Side-chain choices in a minibinder against a LuxR-family protein

How does a small helical protein hold a surface where lysines and arginine lie among nonpolar side chains and exposed backbone? Charged and polar groups need partners to replace the water they lose, while nonpolar groups need close cover. The target posing this problem is a bacterial regulatory protein of the LuxR family, possibly a single domain of it. All structures and binding effects here are computed, with none measured in a laboratory.

Target sequence: MKFTKFIKPELEQIKENANFTEEEERIFSLLCRGFSQKQISTKENLSLRTIEYRVRDIKDKIERTGVFDWMKKNC

Starting binder, 83 residues: SNFSLADYRQALLDFARAIGAGDRREIRRLLERFLGRRLSDAEFEKAAAIVIDEVRFRMQGPPTDDDGAFLRRVIERIARQLQ

Backbone model:
């Protein structure tokens, strides 16, 4: 999954439906702006391993939203 | 009528420069070029609000390989919303 492809309506659709924690929402937003996981590790003061686990959870939540089906219909 | 992804990547940088300078005439020129038509004042205000918001969001981070595709999708969204 490439986070840098999302435009703001897609980000808002995901945020409305993914039930992110505050931490997950911050990390999601940084991913969408193009920051690397290493850069996010520094910004959030978390280990790279911790960021890797959070990104996996974020991806799983996004896949459960059906946002990709929504994008197919609306694109 | 078709711009390359490289054209859209350069356009993102050109939009960012114009937005930072407050150069609304240049923002209008860029929008009209990539939309392929002139805009009324009302259409311009709507399109500019969208492109400014999206470009400012994207420019908060580093350059990516998807920057051209990103701006192409922003332009496509604007075109739909002006219908």
């Amino acid at each position: 999954m490439k986070f840098t492809k999302f435009i703001k309506p897609e980000l808002e659709q995901i945020k409305e439906n993914a039930n992110f924690t505050e931490e997950e929402e911050r990390i999601f937003s940084l991913l969408c702006r193009g920051f690397s996981q290493k850069q996010i590790s520094t910004k959030e003061n978390l280990s790279l391993r911790t960021i890797e686990y959070r990104v996996r959870d974020i991806k799983d939540k996004i896949e459960r939203t059906g946002v990709f089906d929504w994008m197919k219909k609306n694109c | 009528s078709n711009f390359s992804l490289a054209d859209y990547r350069q356009a993102l940088l050109d939009f960012a420069r114009a937005i930072g300078a407050g150069d609304r005439r240049e923002i209008r020129r860029l929008l009209e070029r990539f939309l392929g038509r002139r805009l009324s004042d009302a259409e311009f205000e709507k399109a500019a609000a969208i492109v400014i918001d999206e470009v400012r969001f994207r420019m908060q981070g580093p350059p990516t390989d998807d920057d051209g595709a990103f701006l192409r999708r922003v332009i496509e969204r604007i075109a739909r919303q002006l219908q």

Each variant is made from, and compared with, the best design so far, called the incumbent.

Tighter or looser binding after E54R? Much looser, by prediction. In binder helix 3, Glu54 rests against target Ile7 and Lys8 and hydrogen-bonds to the Lys8 backbone. The variant has no reliable bound arrangement, plausibly because arginine cannot accept that bond and brings positive charge beside a lysine.

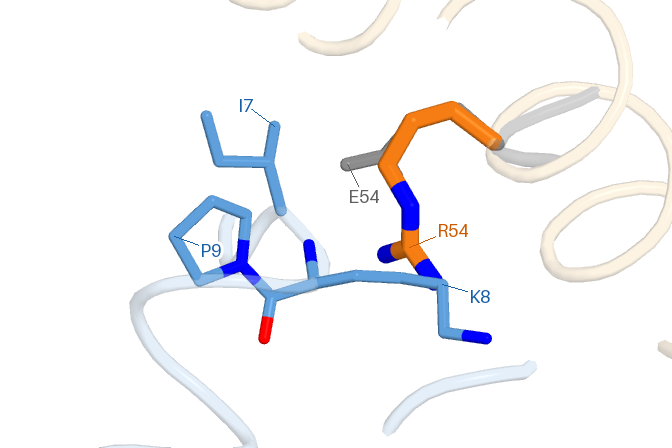
E54R overlaid on the earlier pose near target Ile7, Lys8 and Pro9, with the old side chain gray, the new one orange and target residues blue. In every panel, a dashed line is a polar contact in that particular model; the text goes by what most predictions agree on, which may be fewer bonds.

Would R58T with R73S hurt how this binder sticks? Yes, the pair is predicted to hurt badly. Binder Arg58 hydrogen-bonds to the backbone of target Thr4, while binder Arg73 bonds to the backbone of target Lys5 and pairs with target Glu10. The shorter replacements probably cannot reach, but the variant's placement is uncertain and the blame cannot be divided.

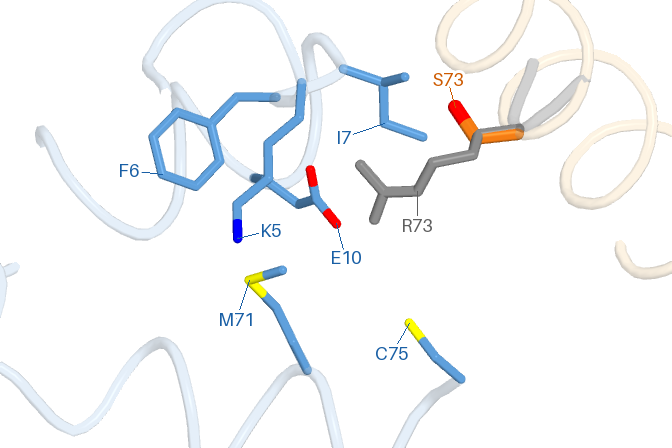
R73S overlaid on the earlier pose near target Lys5, Ile7 and Glu10.

Does P62E reduce binding? Yes, predicted binding falls sharply. Pro62, in a binder loop, lies against target Gly34 and Phe35. No convincing complex emerges with glutamate, suggesting that a flexible, charged chain poorly replaces a rigid, nonpolar ring here.

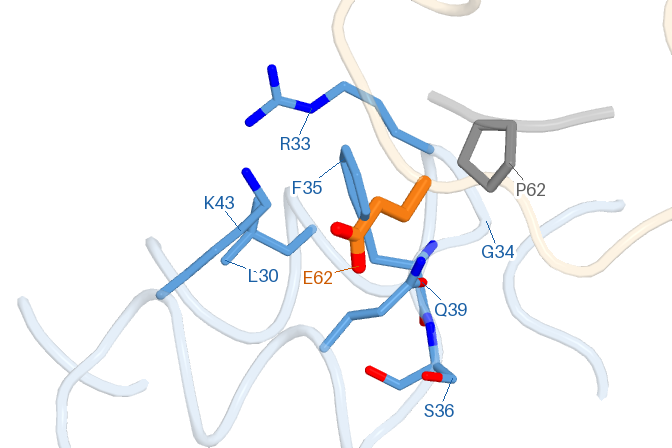
P62E overlaid on the earlier pose near target Gly34 and Phe35.

If you tried Q60I, what would you anticipate? A steep decline in computed binding. Binder Gln60 lies along target Arg33 and hydrogen-bonds to it. Isoleucine offers that charged group no polar partner, which may explain why the variant cannot be placed reliably.

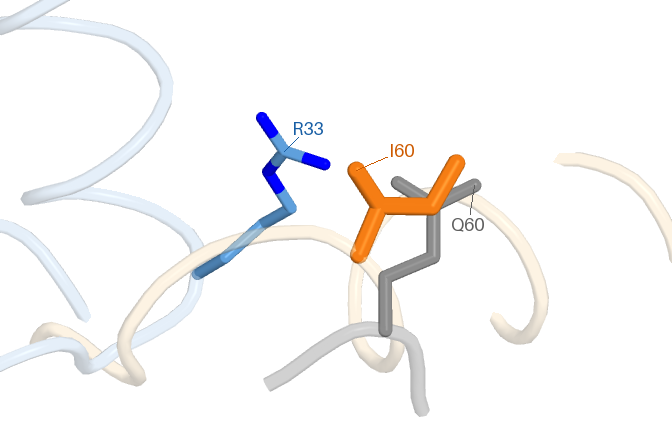
Q60I overlaid on the earlier pose beside target Arg33.

Tighter or looser after R73E? Looser, in the model. Arg73 in binder helix 4 forms a salt bridge with target Glu10 and a hydrogen bond to the target's Lys5 backbone. Glutamate would probably repel Glu10, though its actual position is unresolved.

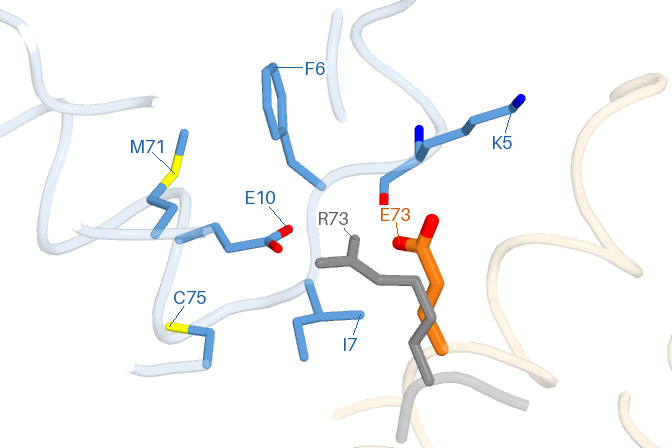
R73E near target Lys5, Ile7 and Glu10.

Would D53E, G61Y and R80S together hurt binding? Yes, severely, according to the prediction. Binder Asp53 pairs with target Lys8, while Gly61 and Arg80 only graze the target. Tyrosine might crowd the loop around position 61, but with no trustworthy complex, no single substitution can be blamed.

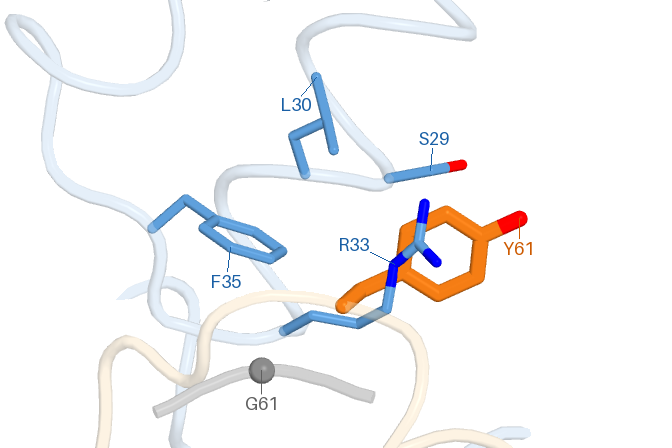
G61Y overlaid on the earlier pose near target Arg33 and Phe35.

Does R77Y reduce binding? No, it greatly increases predicted binding, and this variant replaces the start as incumbent. In binder helix 4, Tyr77 meets target Ile7 and Pro9, just as arginine does. With the partners unchanged, a reasonable inference is that an aromatic ring covers this nonpolar patch better than a flexible, charged chain.

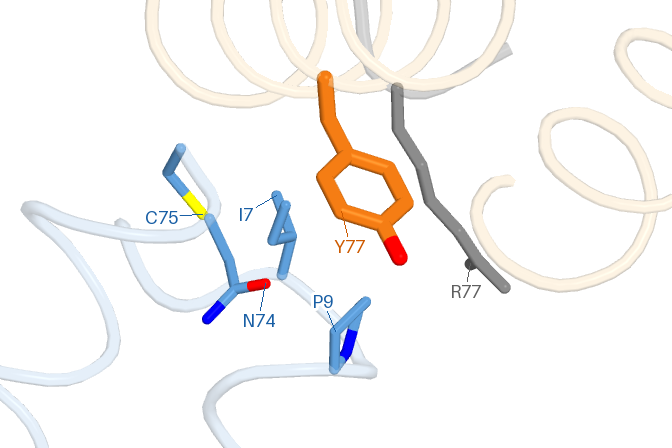
R77Y near target Ile7, Pro9, Asn74 and Cys75.

What would you expect from F57I, R58Q and Q60V together? A large predicted decline. All three lie in binder helix 3, where Phe57 nestles among target Lys8, Leu11, Cys32 and Arg33, and the other two hydrogen-bond to target Thr4 and Arg33. The variant finds no dependable pose, perhaps because packing and polar bonds suffer at once.

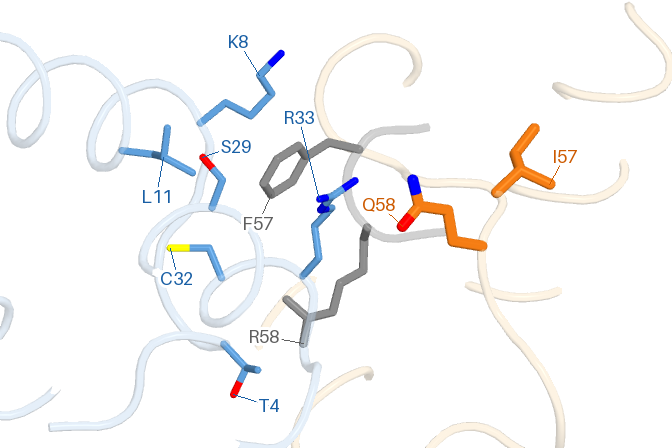
F57I and R58Q overlaid on the earlier pose near target Thr4, Lys8, Leu11, Cys32 and Arg33.

Tighter or looser after D53N? Neither, really, as modelled, so the incumbent stays. Binder Asp53 forms a salt bridge with target Lys8, which neutral Asn53 hardly reaches. The bridge apparently adds little, as is common when water competes for both charges.

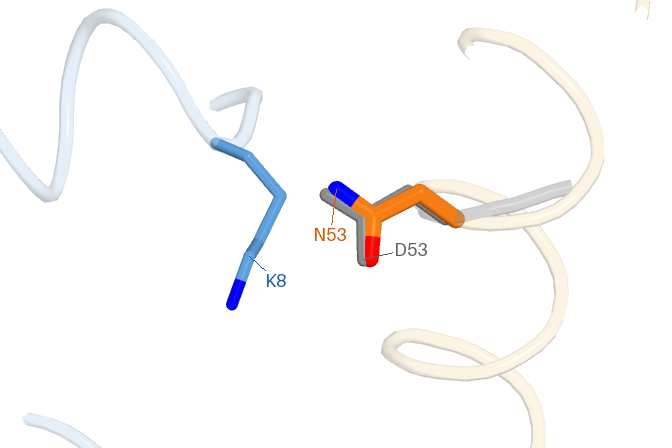
D53N beside target Lys8.

Would D53N, R58M and F70Y together hurt binding? Yes, they are predicted to hurt. Binder Met58 cannot keep arginine's bond to the target's Thr4 backbone, and binder Thr64 also loses touch with Thr4. Tyr70 retains phenylalanine's contacts with target Phe6 and Ile7. Since D53N alone is tolerated, R58M is the likeliest cause, although the added hydroxyl at 70 is not cleared.

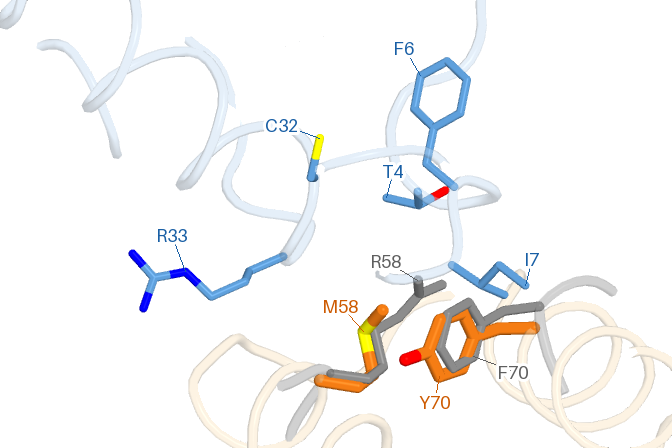
F70Y and R58M near target Thr4, Phe6, Ile7, Cys32 and Arg33.

Does R73P reduce binding? No, computed binding holds, though the incumbent is kept. Binder Pro73 trades arginine's bonds with target Lys5 and Glu10 for contact with target Ile7, while binder Thr64 and Asp66 let go of target Thr4. The new packing may compensate. This suggests that R73E suffers more from its negative charge than from losing arginine.

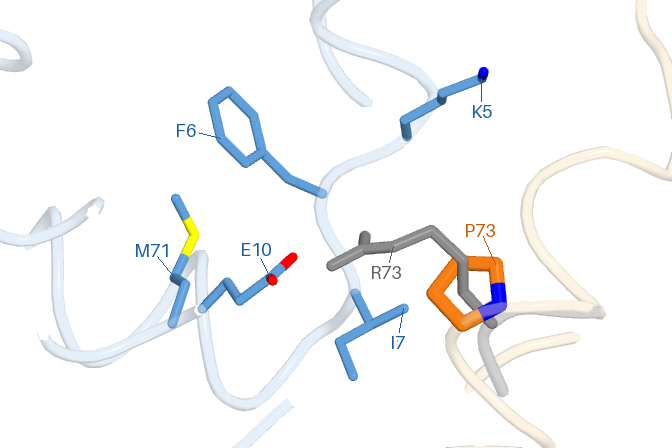
R73P near target Lys5, Ile7 and Glu10.

If you tried Q60E, what would you anticipate? Essentially no predicted change, and the incumbent stands. Binder Glu60 still lies along target Arg33, with a salt bridge replacing the hydrogen bond. Given the isoleucine result, an oxygen partner for the arginine seems to matter more than charge.

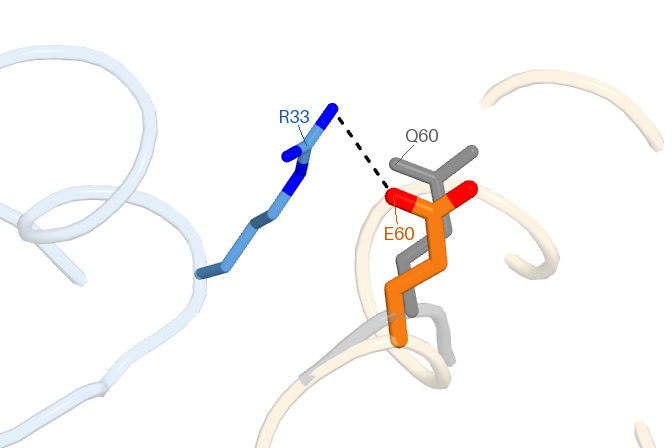
Q60E beside target Arg33.

Tighter or looser after G61E? Far looser, by prediction, with no credible bound pose. Binder Gly61 only brushes target Arg33 and Phe35, so its contacts do not explain the loss. Both variants that replace it fare badly, suggesting that the loop needs glycine's small size or unusual backbone angles.

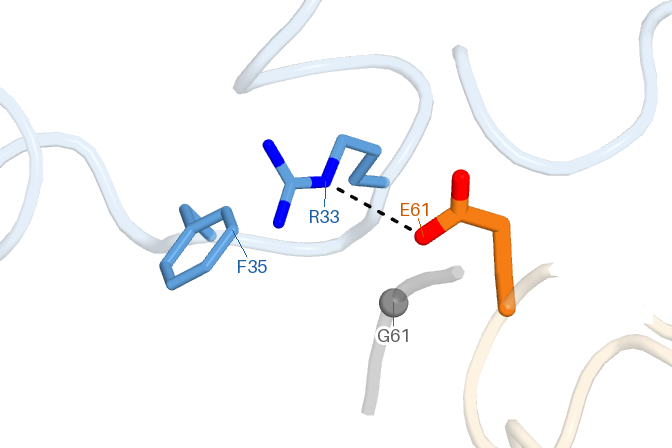
G61E near target Arg33 and Phe35.

Would R58K with V74I hurt binding? Yes, it is expected to weaken. Binder Lys58 keeps the backbone bond to target Thr4 but loses arginine's packing there. Binder Ile74, although larger than valine, all but loses contact with target Ile7. Either lapse in fit could be responsible.

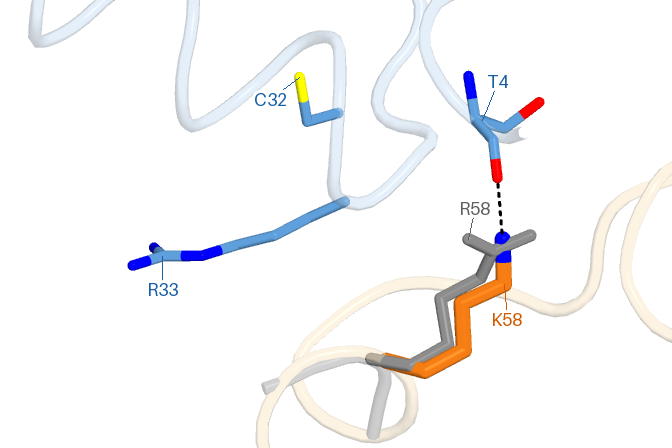
R58K near target Thr4, Cys32 and Arg33.

Do F57I and R80L together reduce binding? Yes, greatly, in the model. Binder Ile57 merely skims target Lys8, giving up phenylalanine's broad contact. Binder Leu80 still meets target Asn74 but lacks the bonds that the incumbent's Arg80 makes to the backbone of target Lys73 and Cys75. A new contact between binder Arg73 and target Ile7 evidently cannot compensate, and either substitution may contribute.

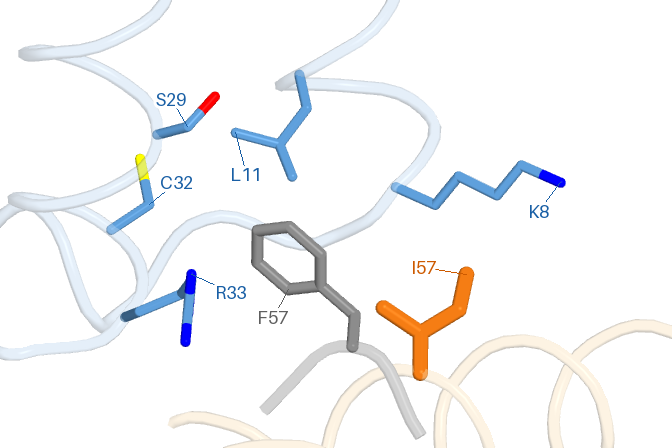
F57I near target Lys8, Leu11, Cys32 and Arg33.

What would you expect from E54N, M59L and Q60E together? A predicted improvement, and all three enter the incumbent. Binder Asn54 keeps the bond to the target's Lys8 backbone with less packing, Glu60 forms a salt bridge with target Arg33, and neither residue at 59 has a lasting target contact. Q60E alone changes little, which points toward the other two, but the contacts do not explain the gain.

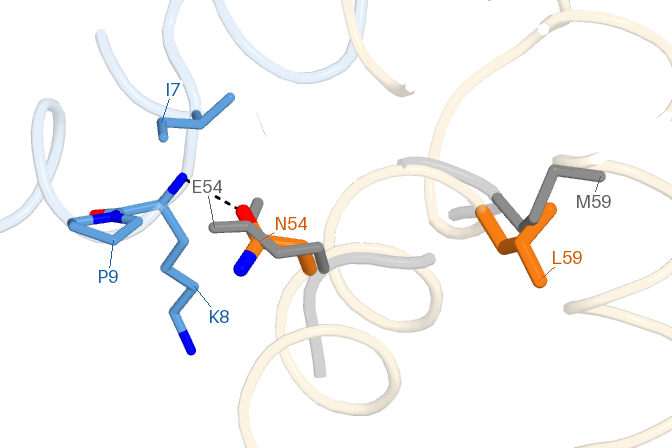
E54N and M59L with target Ile7, Lys8 and Pro9.

Tighter or looser after E60Q? Neither, by prediction, so Glu60 stays. Binder Gln60 returns to a hydrogen bond with target Arg33 and keeps its packing. Amide and carboxylate again look interchangeable here.

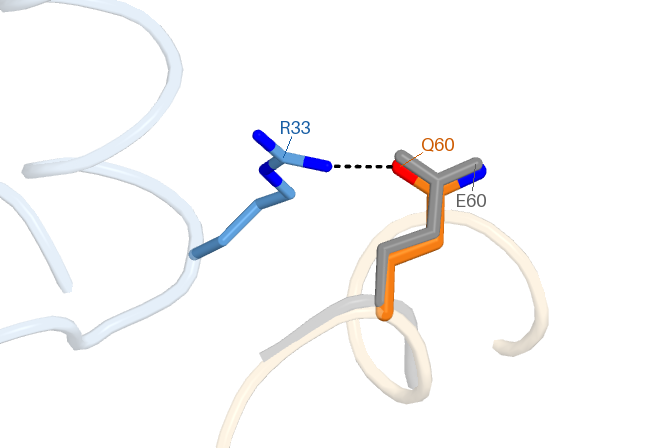
E60Q beside target Arg33.

Would L59M with F70W hurt binding? No, the pair is actually predicted to help, and both are carried forward. Binder Trp70 keeps contact with target Ile7 and hydrogen-bonds to the target's Phe6 backbone, using a ring NH that phenylalanine lacks. That bond is a plausible cause, since restored Met59 has no persistent target contact, but the substitutions are not tested separately.

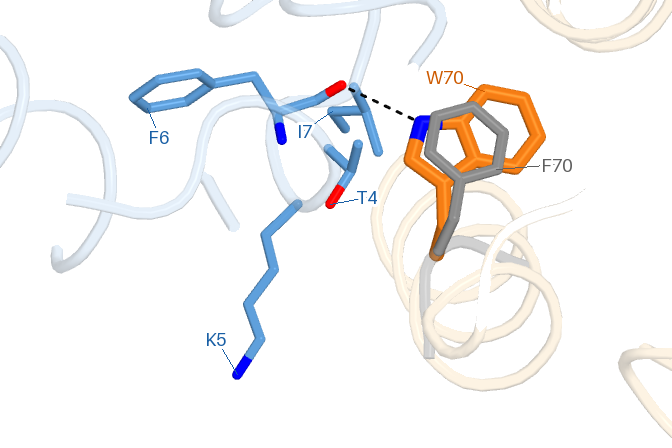
F70W near target Thr4, Lys5, Phe6 and Ile7.

Do F34Y, E60Q and L71M together reduce binding? No, modelled binding holds, and the incumbent remains. Binder positions 34 and 71 make no sustained contact with the target before or after, and Gln60 again exchanges the salt bridge to target Arg33 for a hydrogen bond.

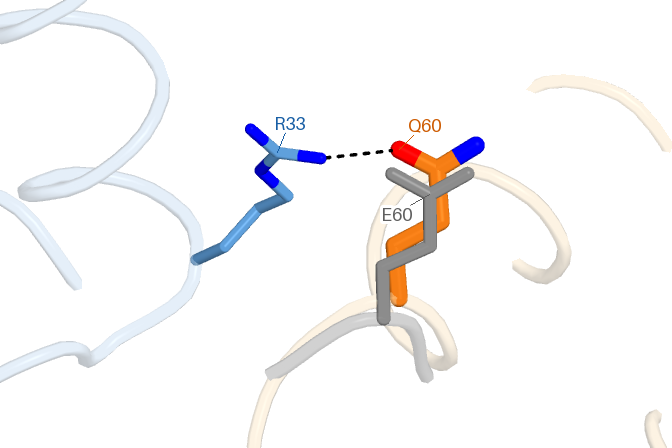
E60Q with target Arg33.

The best design overall carries E54N, Q60E, F70W and R77Y. It is predicted to bind far better than the start, through a confidently modelled interface.

Final sequence: SNFSLADYRQALLDFARAIGAGDRREIRRLLERFLGRRLSDAEFEKAAAIVIDNVRFRMEGPPTDDDGAWLRRVIEYIARQLQ

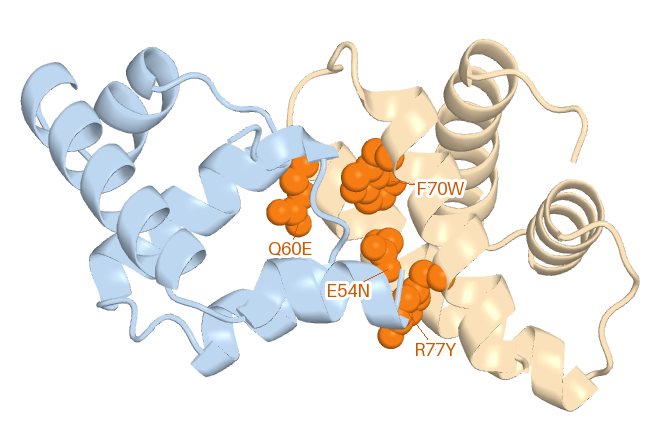
The whole final complex, with the target pale blue, the binder pale orange and side chains that differ from the start as orange spheres.

What, then, does this target want? The predictions favor aromatic cover from binder helices 3 and 4: Phe57 against target Leu11 and its neighbors, Tyr77 over target Ile7 and Pro9, and probably Trp70, with Val74 alongside, against target Ile7. They also favor partners for the target's backbone, namely an acceptor such as asparagine or glutamate at binder position 54 and, on evidence from combined substitutions, arginines at 58 and 80. Position 60 suits glutamine or glutamate facing target Arg33, and the binder loop does best with Gly61 and Pro62.

The salt bridges from binder positions 53 and 73 each appear dispensable. The predictions argue against arginine at 54 and glutamate at 73, which put like charges together, and against branched nonpolar residues at 60, glutamate at 61 or 62, and probably isoleucine in place of the ring at 57.